# Recognizing a DUF4250 protein with a nanobody

A protein surface that mixes oily and polar groups poses a double problem: a binder must cover the first without stranding the second. The site on this bacterial DUF4250 domain-containing protein is such a surface, with helical isoleucine, methionine and tyrosine side chains among charged and hydroxyl groups.

Target: MAFENLSKMDPYILLSMVNMKLRDFDDHDLDSFCATYEINREELEKKLKDAGFEYDPETNQFKYNSL

Starting nanobody: DVQLVESGGGLVQAGGSLRVSCAASGRTSSLYYMGWFRQAPGKEREFVAAILRSDGSTYYADSVKGRFTISRDSAKNTVYLQMNSLKPEDTAVYYCAALAILRDGHGGLTPVPLYWGQGTQVTVSS

Modelled complex:
Amino acid sequence: MAFENLSKMDPYILLSMVNMKLRDFDDHDLDSFCATYEINREELEKKLKDAGFEYDPETNQFKYNSL
Amino acid sequence: DVQLVESGGGLVQAGGSLRVSCAASGRTSSLYYMGWFRQAPGKEREFVAAILRSDGSTYYADSVKGRFTISRDSAKNTVYLQMNSLKPEDTAVYYCAALAILRDGHGGLTPVPLYWGQGTQVTVSS
């Protein structure tokens, strides 16, 4: 599976992969995306948040929080 | 803005080798990584390899580890993907990608745009 080793991925590369898939599936929210790719949502959000990225439901994208 | 231009795709026999290149121009100082994704017909675009701008650390998809090597020139604006021991399942359009981190001095969430090249076809015949 493309997302089997989240802990070993660079968080910015992971961000790119996730945001690309979320954009490709315009009618899917984060829960639907995680179900499709068999991803634990809490684990994904924690990994990206530790790198400074938060999910924005308005755009269906993870974004960098500059504060 | 950043522009990405790929070159070096083509037709190669299984077991053969091919090297593709990507040159970045424009505001390249904000790039965090450059790398490669690929898309085979009827499949989703998938990660292949990346190299971090800061320290040159490399990352590979499991399907290409040991066969593909990503590298860059001394200016860090051109990346190369050396593809060895090619298999028919490596057939795809290979896209150069670059991630920019753009900041402002204000609060809130900042977009993290991913730039794409036009793609270069790699075809591996059996």

Residues are numbered sequentially along each chain, not by an antibody scheme. All structures and binding changes here are computed, not measured in the lab.

Initially, the binder's Y32 and Y33 (CDR1) hydrogen-bond to target D10 and S16. Its CDR2 meets target D10 and I13, its framework covers M17 and M20, and its CDR3 reaches Y12 and Y64.

## Trial 1: Y59I, L109I, T110V

The combination of Y59I, L109I and T110V greatly impairs predicted binding. The binder's Y59, in CDR2, lay against target D10 and I13, while the two CDR3 residues only grazed the region around target Y64. No reliable complex emerges, and no single substitution can be blamed.

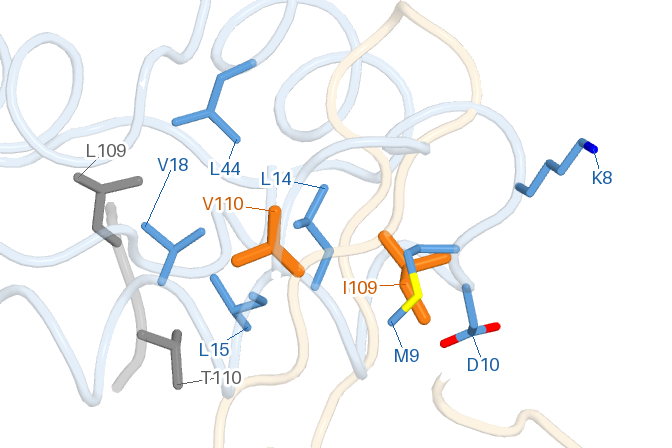
L109I and T110V, laid onto the earlier pose near target M9, D10, L14 and L15, with old side chains gray, new ones orange and target residues blue. Throughout, dashed lines are the polar contacts of just the one model drawn; a bond that most other predictions lack is treated as absent in the text.

## Trial 2: L52I

Carrying L52I, the binder is essentially unchanged in predicted binding. In CDR2, isoleucine keeps leucine's contact with target D10 and adds I13, while binder Y33 stops packing against target S16. Gain and loss may cancel, and leucine stays.

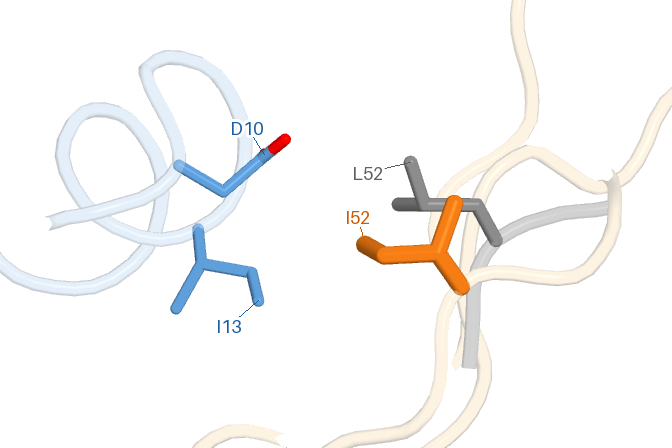
L52I beside target D10 and I13.

## Trial 3: G108R, L109V, T110H

Swapping G108R, L109V and T110H into CDR3 should leave an about equally good binder. V109 packs against target Y64 and forms a backbone hydrogen bond to it, but R108 only brushes Y64 and S66, and H110 finds no steady partner. The substitutions are not kept.

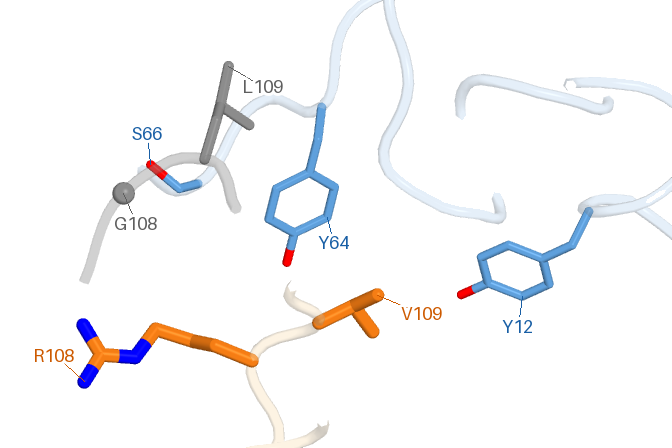
L109V and G108R near target Y12, Y64 and S66, with the old binder laid onto the new pose.

## Trial 4: Y59W, L109F, L114A

With Y59W, L109F and L114A applied, predicted binding is reduced. Tryptophan extends the contacts of position 59 to target K8 and M9, and F109 still only skims Y64. In CDR3, alanine largely gives up leucine's contact with target S16, a loss that may outweigh the larger ring's reach.

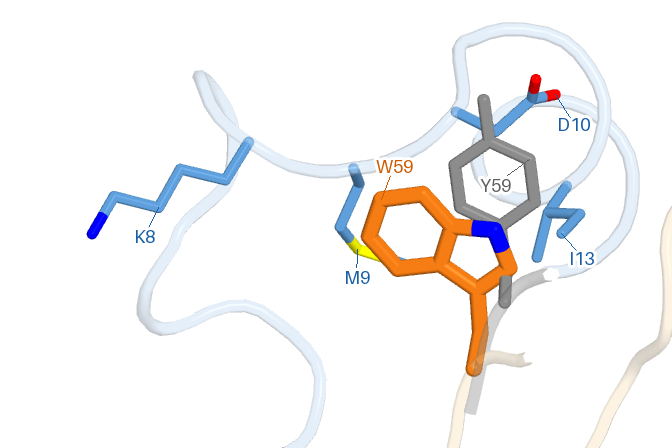
Y59W beside target K8, M9, D10 and I13.

## Trial 5: L109P

The predicted effect of L109P is favorable. Where leucine hardly met target Y64, proline rests against it, and binder P111 gains contact with target L15. Proline restricts the backbone and pairs well with aromatic rings, so it may hold CDR3 in a useful shape. This becomes the best design so far.

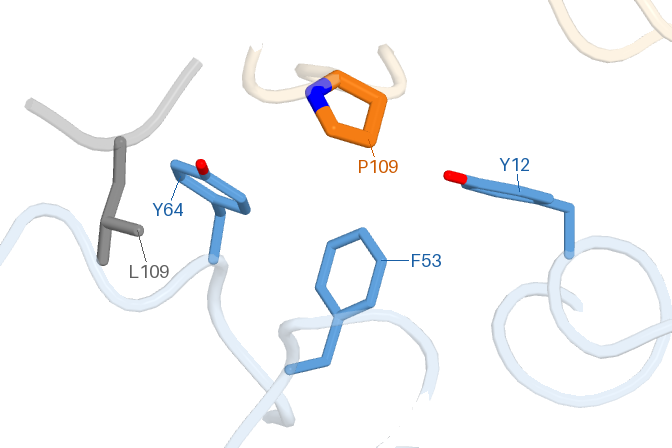
L109P near target Y12, F53 and Y64, with the old binder laid onto the new pose.

## Trial 6: Y33N

Y33N severely impairs modelled binding. Tyrosine lay against target I13 and S16 and hydrogen-bonded to the serine; with asparagine, no dependable pose is found. The short amide can form hydrogen bonds, but probably lacks the ring's reach and nonpolar surface.

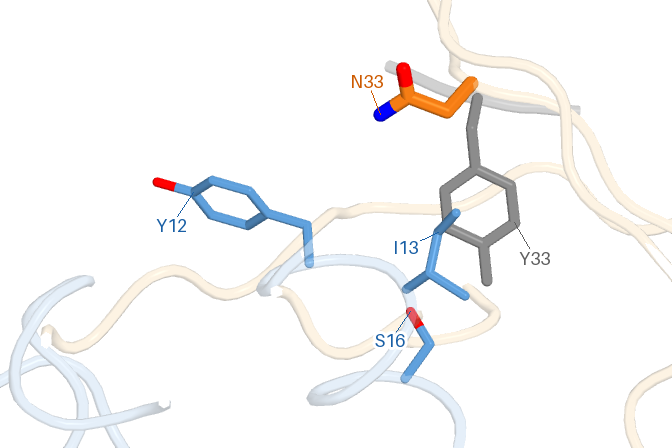
Y33N, laid onto the earlier pose beside target Y12, I13 and S16.

## Trial 7: G108Q

Carrying G108Q, the binder matches the best design so far in predicted binding. Glutamine packs against and hydrogen-bonds to target Y64, which glycine scarcely reached. Such a bond may merely replace one to water, and the substitution is not kept.

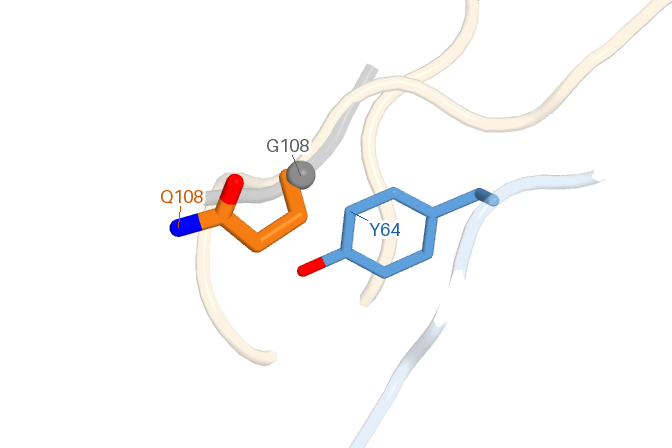
G108Q beside target Y64.

## Trial 8: L52M

Swapping in L52M is expected to leave a much weaker binder. Methionine touches target D10 and I13, and binder Y33 loses its packing against target S16. Isoleucine produced the same changes without penalty, so the contacts do not explain the drop.

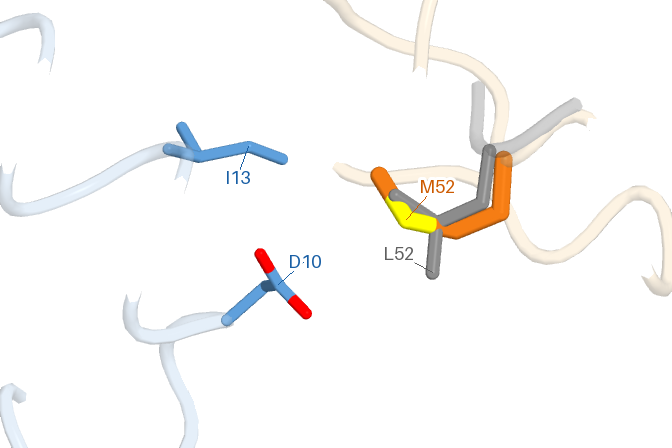
L52M beside target D10 and I13.

## Trial 9: L52I, L99D, G108R

With L52I, L99D and G108R applied, binding is predicted to fall. I52 again adds target I13, and R108 lies against Y64 and S66. In CDR3, however, D99 abandons leucine's contact with target Y12 and only grazes S16. A carboxylate, costly to strip of water, is plausibly a poor partner for that ring.

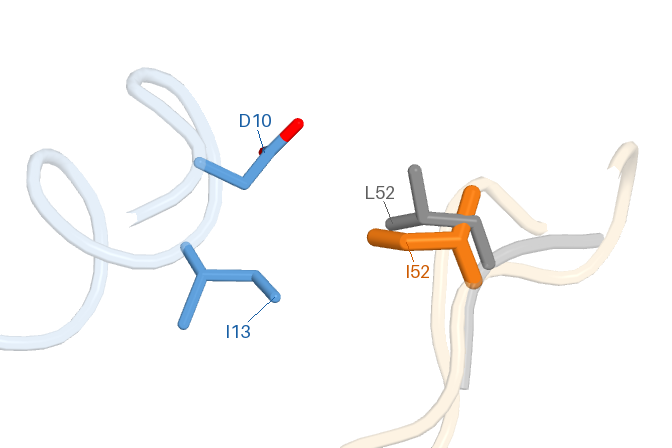
L52I beside target D10 and I13.

## Trial 10: Y32W, Y33E, L114R

The predicted effect of Y32W, Y33E and L114R is strongly unfavorable, and no credible pose remains. The substitutions remove both CDR1 tyrosines, which hydrogen-bonded to target D10 and S16, and put charges at two positions that packed against S16. Their separate costs are unknown.

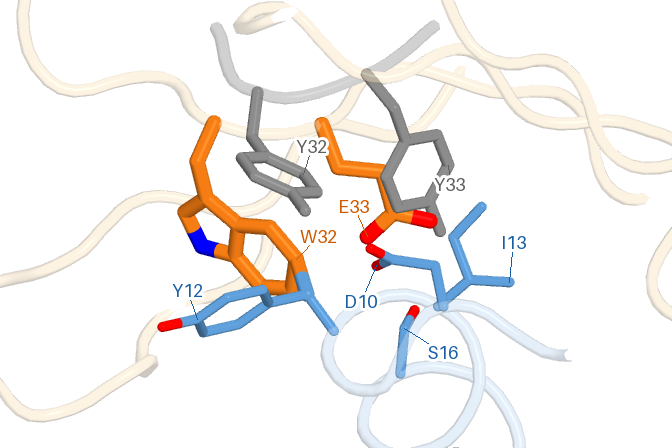
Y33E and Y32W near target D10, Y12, I13 and S16.

## Trial 11: L52I, L99F, G108R

Together, L52I, L99F and G108R improve predicted binding, and all three join the best design so far. F99 keeps target Y12 and adds S16, while I52 and R108 make the contacts seen in trial 9. Binder P113 gains target R23, and P111 leaves L15 and now lies against F53.

Only position 99 differs from trial 9, so phenylalanine is clearly favored over aspartate, probably because it offers Y12 a broad nonpolar face. Its advantage over leucine is not isolated.

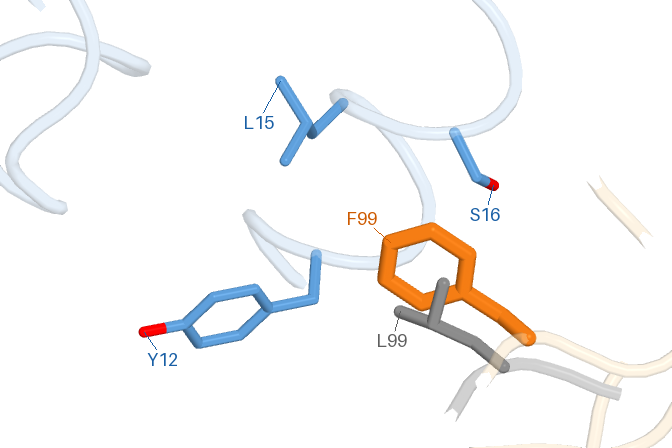
L99F beside target Y12, L15 and S16.

## Trial 12: A100T, R103W, T110P

Carrying A100T, R103W and T110P, the binder is greatly impaired in predicted binding. None of these CDR3 positions had a steady target contact, and now only W103 brushes Y64. The damage appears indirect: binder E44, I52 and F99 lose packing against target Y37, I13 and S16 respectively, although binder R45 gains M20 and F99 gains L15.

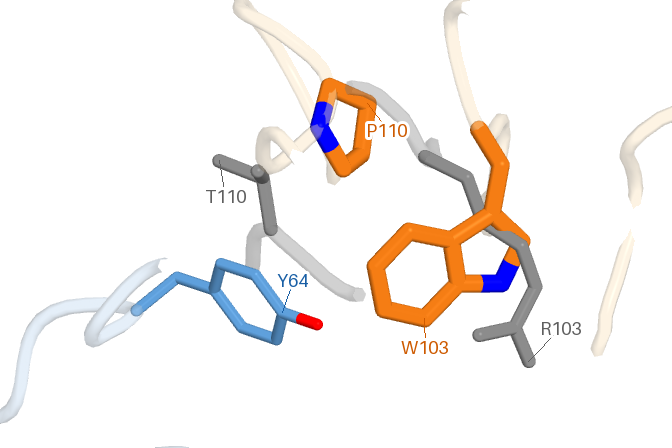
R103W and T110P near target Y64, with the old binder laid onto the new pose.

## Trial 13: P111L

Swapping in P111L should leave a weaker binder. Proline lay against target F53, whereas leucine has no stable partner. Binder F99 and P113 also lose target S16 and R23, which suggests that this proline organizes the surrounding loop.

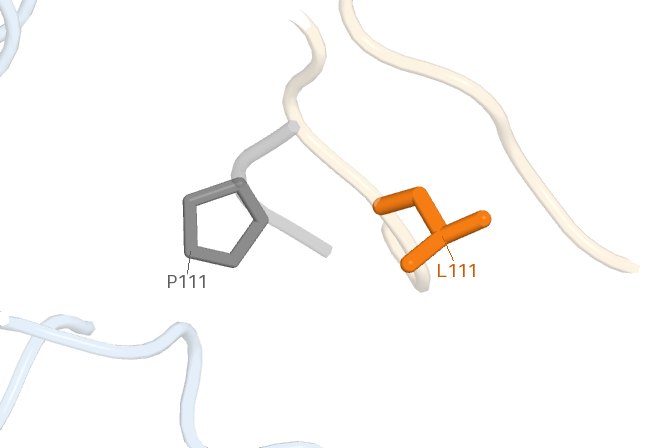
P111L, with the old binder laid onto the new pose and no target residue close enough to draw.

## Trial 14: Y33M, I101V, P109L

With Y33M, I101V and P109L applied, predicted binding drops sharply, leaving no trustworthy pose. The binder loses the tyrosine at target I13 and S16, shortens its CDR3 side chain at Y12, and gives up the proline at Y64. Any of these could contribute.

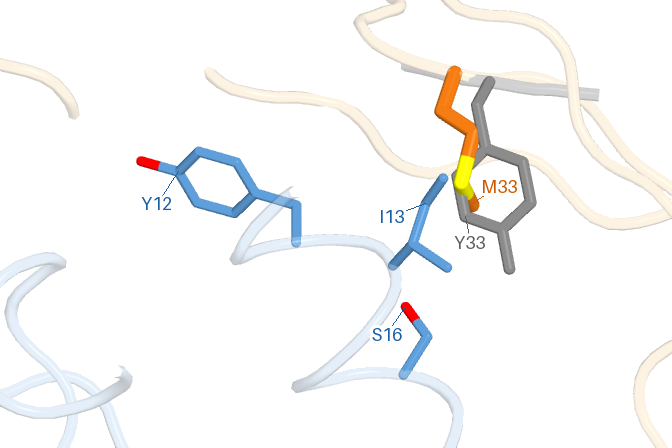
Y33M near target Y12, I13 and S16.

## Trial 15: Y59R, I101F, P113I

The predicted effect of Y59R, I101F and P113I is unfavorable. R59 keeps target I13 but loses M9 and D10, forming no salt bridge with the aspartate. F101 stays on target Y12, while I113 exchanges R23 for glancing contacts. Binder R45 also loses its backbone hydrogen bond to target K21, so the cost may be spread widely.

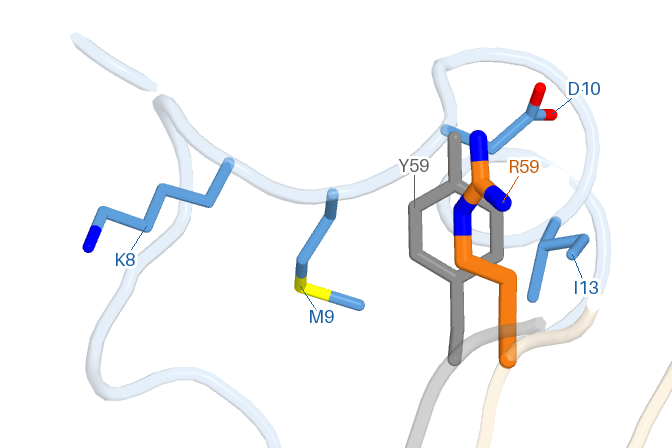
Y59R beside target K8, M9, D10 and I13.

## Trial 16: T110P

T110P alone impairs predicted binding. Neither threonine nor proline steadily touches the target, yet the gains and losses elsewhere repeat those of trial 12. A backbone restraint here apparently shifts the fit, and may account for part of that larger decline.

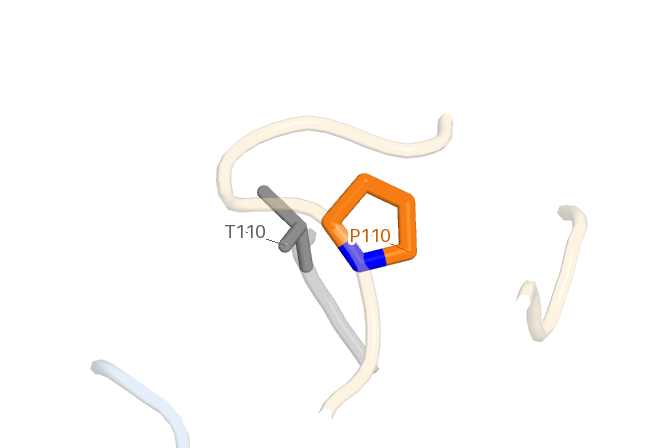
T110P, with no target residue close enough to draw.

## Trial 17: Y33F, F99P, P111E

Carrying Y33F, F99P and P111E, the binder is predicted to bind far more weakly. F33 packs against target Y12, I13 and S16, but lacks the hydroxyl for the hydrogen bond. P99 loses target Y12 and hardly reaches S16, and E111 loses F53. With all three changed, the hydroxyl's own worth remains unknown.

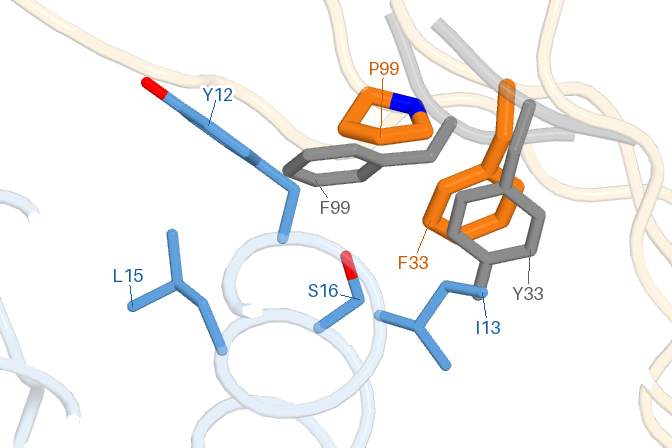
Y33F and F99P near target Y12, I13, L15 and S16.

## Trial 18: Y33S, I52F, P111W

Swapping in Y33S, I52F and P111W is expected to leave a far weaker binder, with no convincing pose. Serine retains a hydroxyl but probably cannot span target I13 and S16. Bulky rings also replace the compact residues at target D10 and F53, so crowding may contribute.

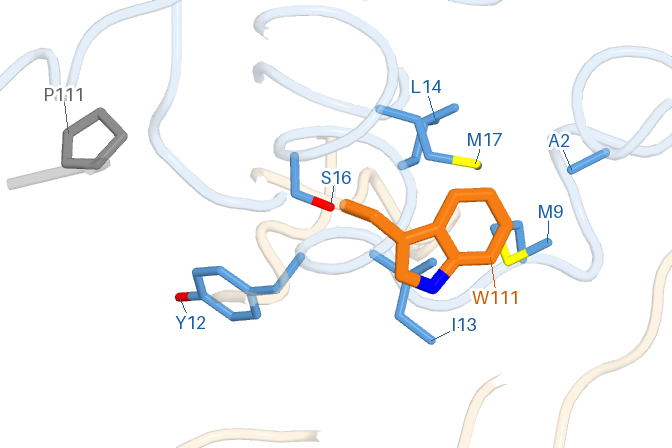
P111W, laid onto the earlier pose near target M9, Y12, I13, S16 and M17.

## What the target wants from a binder

The best design overall comes from trial 11 and carries L52I, L99F, G108R and L109P. Its predicted binding is far better than that of the starting nanobody, with moderate confidence in the modelled interface.

Final nanobody: DVQLVESGGGLVQAGGSLRVSCAASGRTSSLYYMGWFRQAPGKEREFVAAIIRSDGSTYYADSVKGRFTISRDSAKNTVYLQMNSLKPEDTAVYYCAAFAILRDGHGRPTPVPLYWGQGTQVTVSS

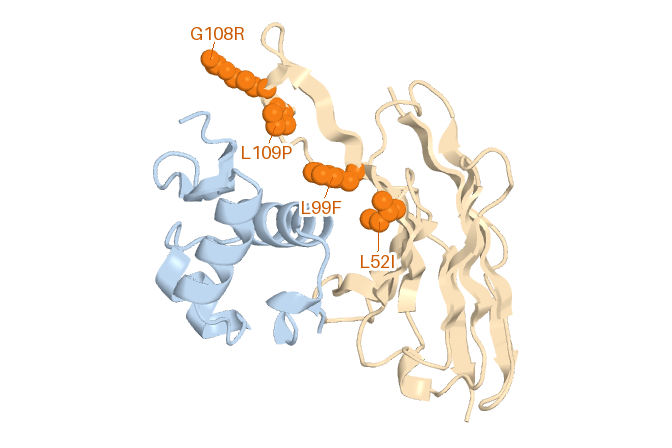
The final complex, with the target pale blue, the binder pale orange and side chains that differ from the start as orange spheres.

The predictions favor tyrosine at binder position 33, covering target I13 and hydrogen-bonding to S16. Every variant lacking it fares far worse, although only Y33N is tested alone. They also favor a large nonpolar side chain at 99 against target Y12, leucine or isoleucine at 52 by D10, and prolines at 109 and 111 against Y64 and F53. Position 108 tolerates glycine, glutamine or arginine.

Binder Y32, Y59, I101 and L114 line the same site, but are changed only in combinations. The framework is never varied: binder F37, F47 and W116 cover the target's M17 and M20, and E44 forms a salt bridge with K21.

The predictions disfavor aspartate at 99, methionine at 52, leucine at 111 and proline at 110. An added contact does not guarantee better predicted binding, and a loop residue that scarcely meets the target can still affect how the others fit.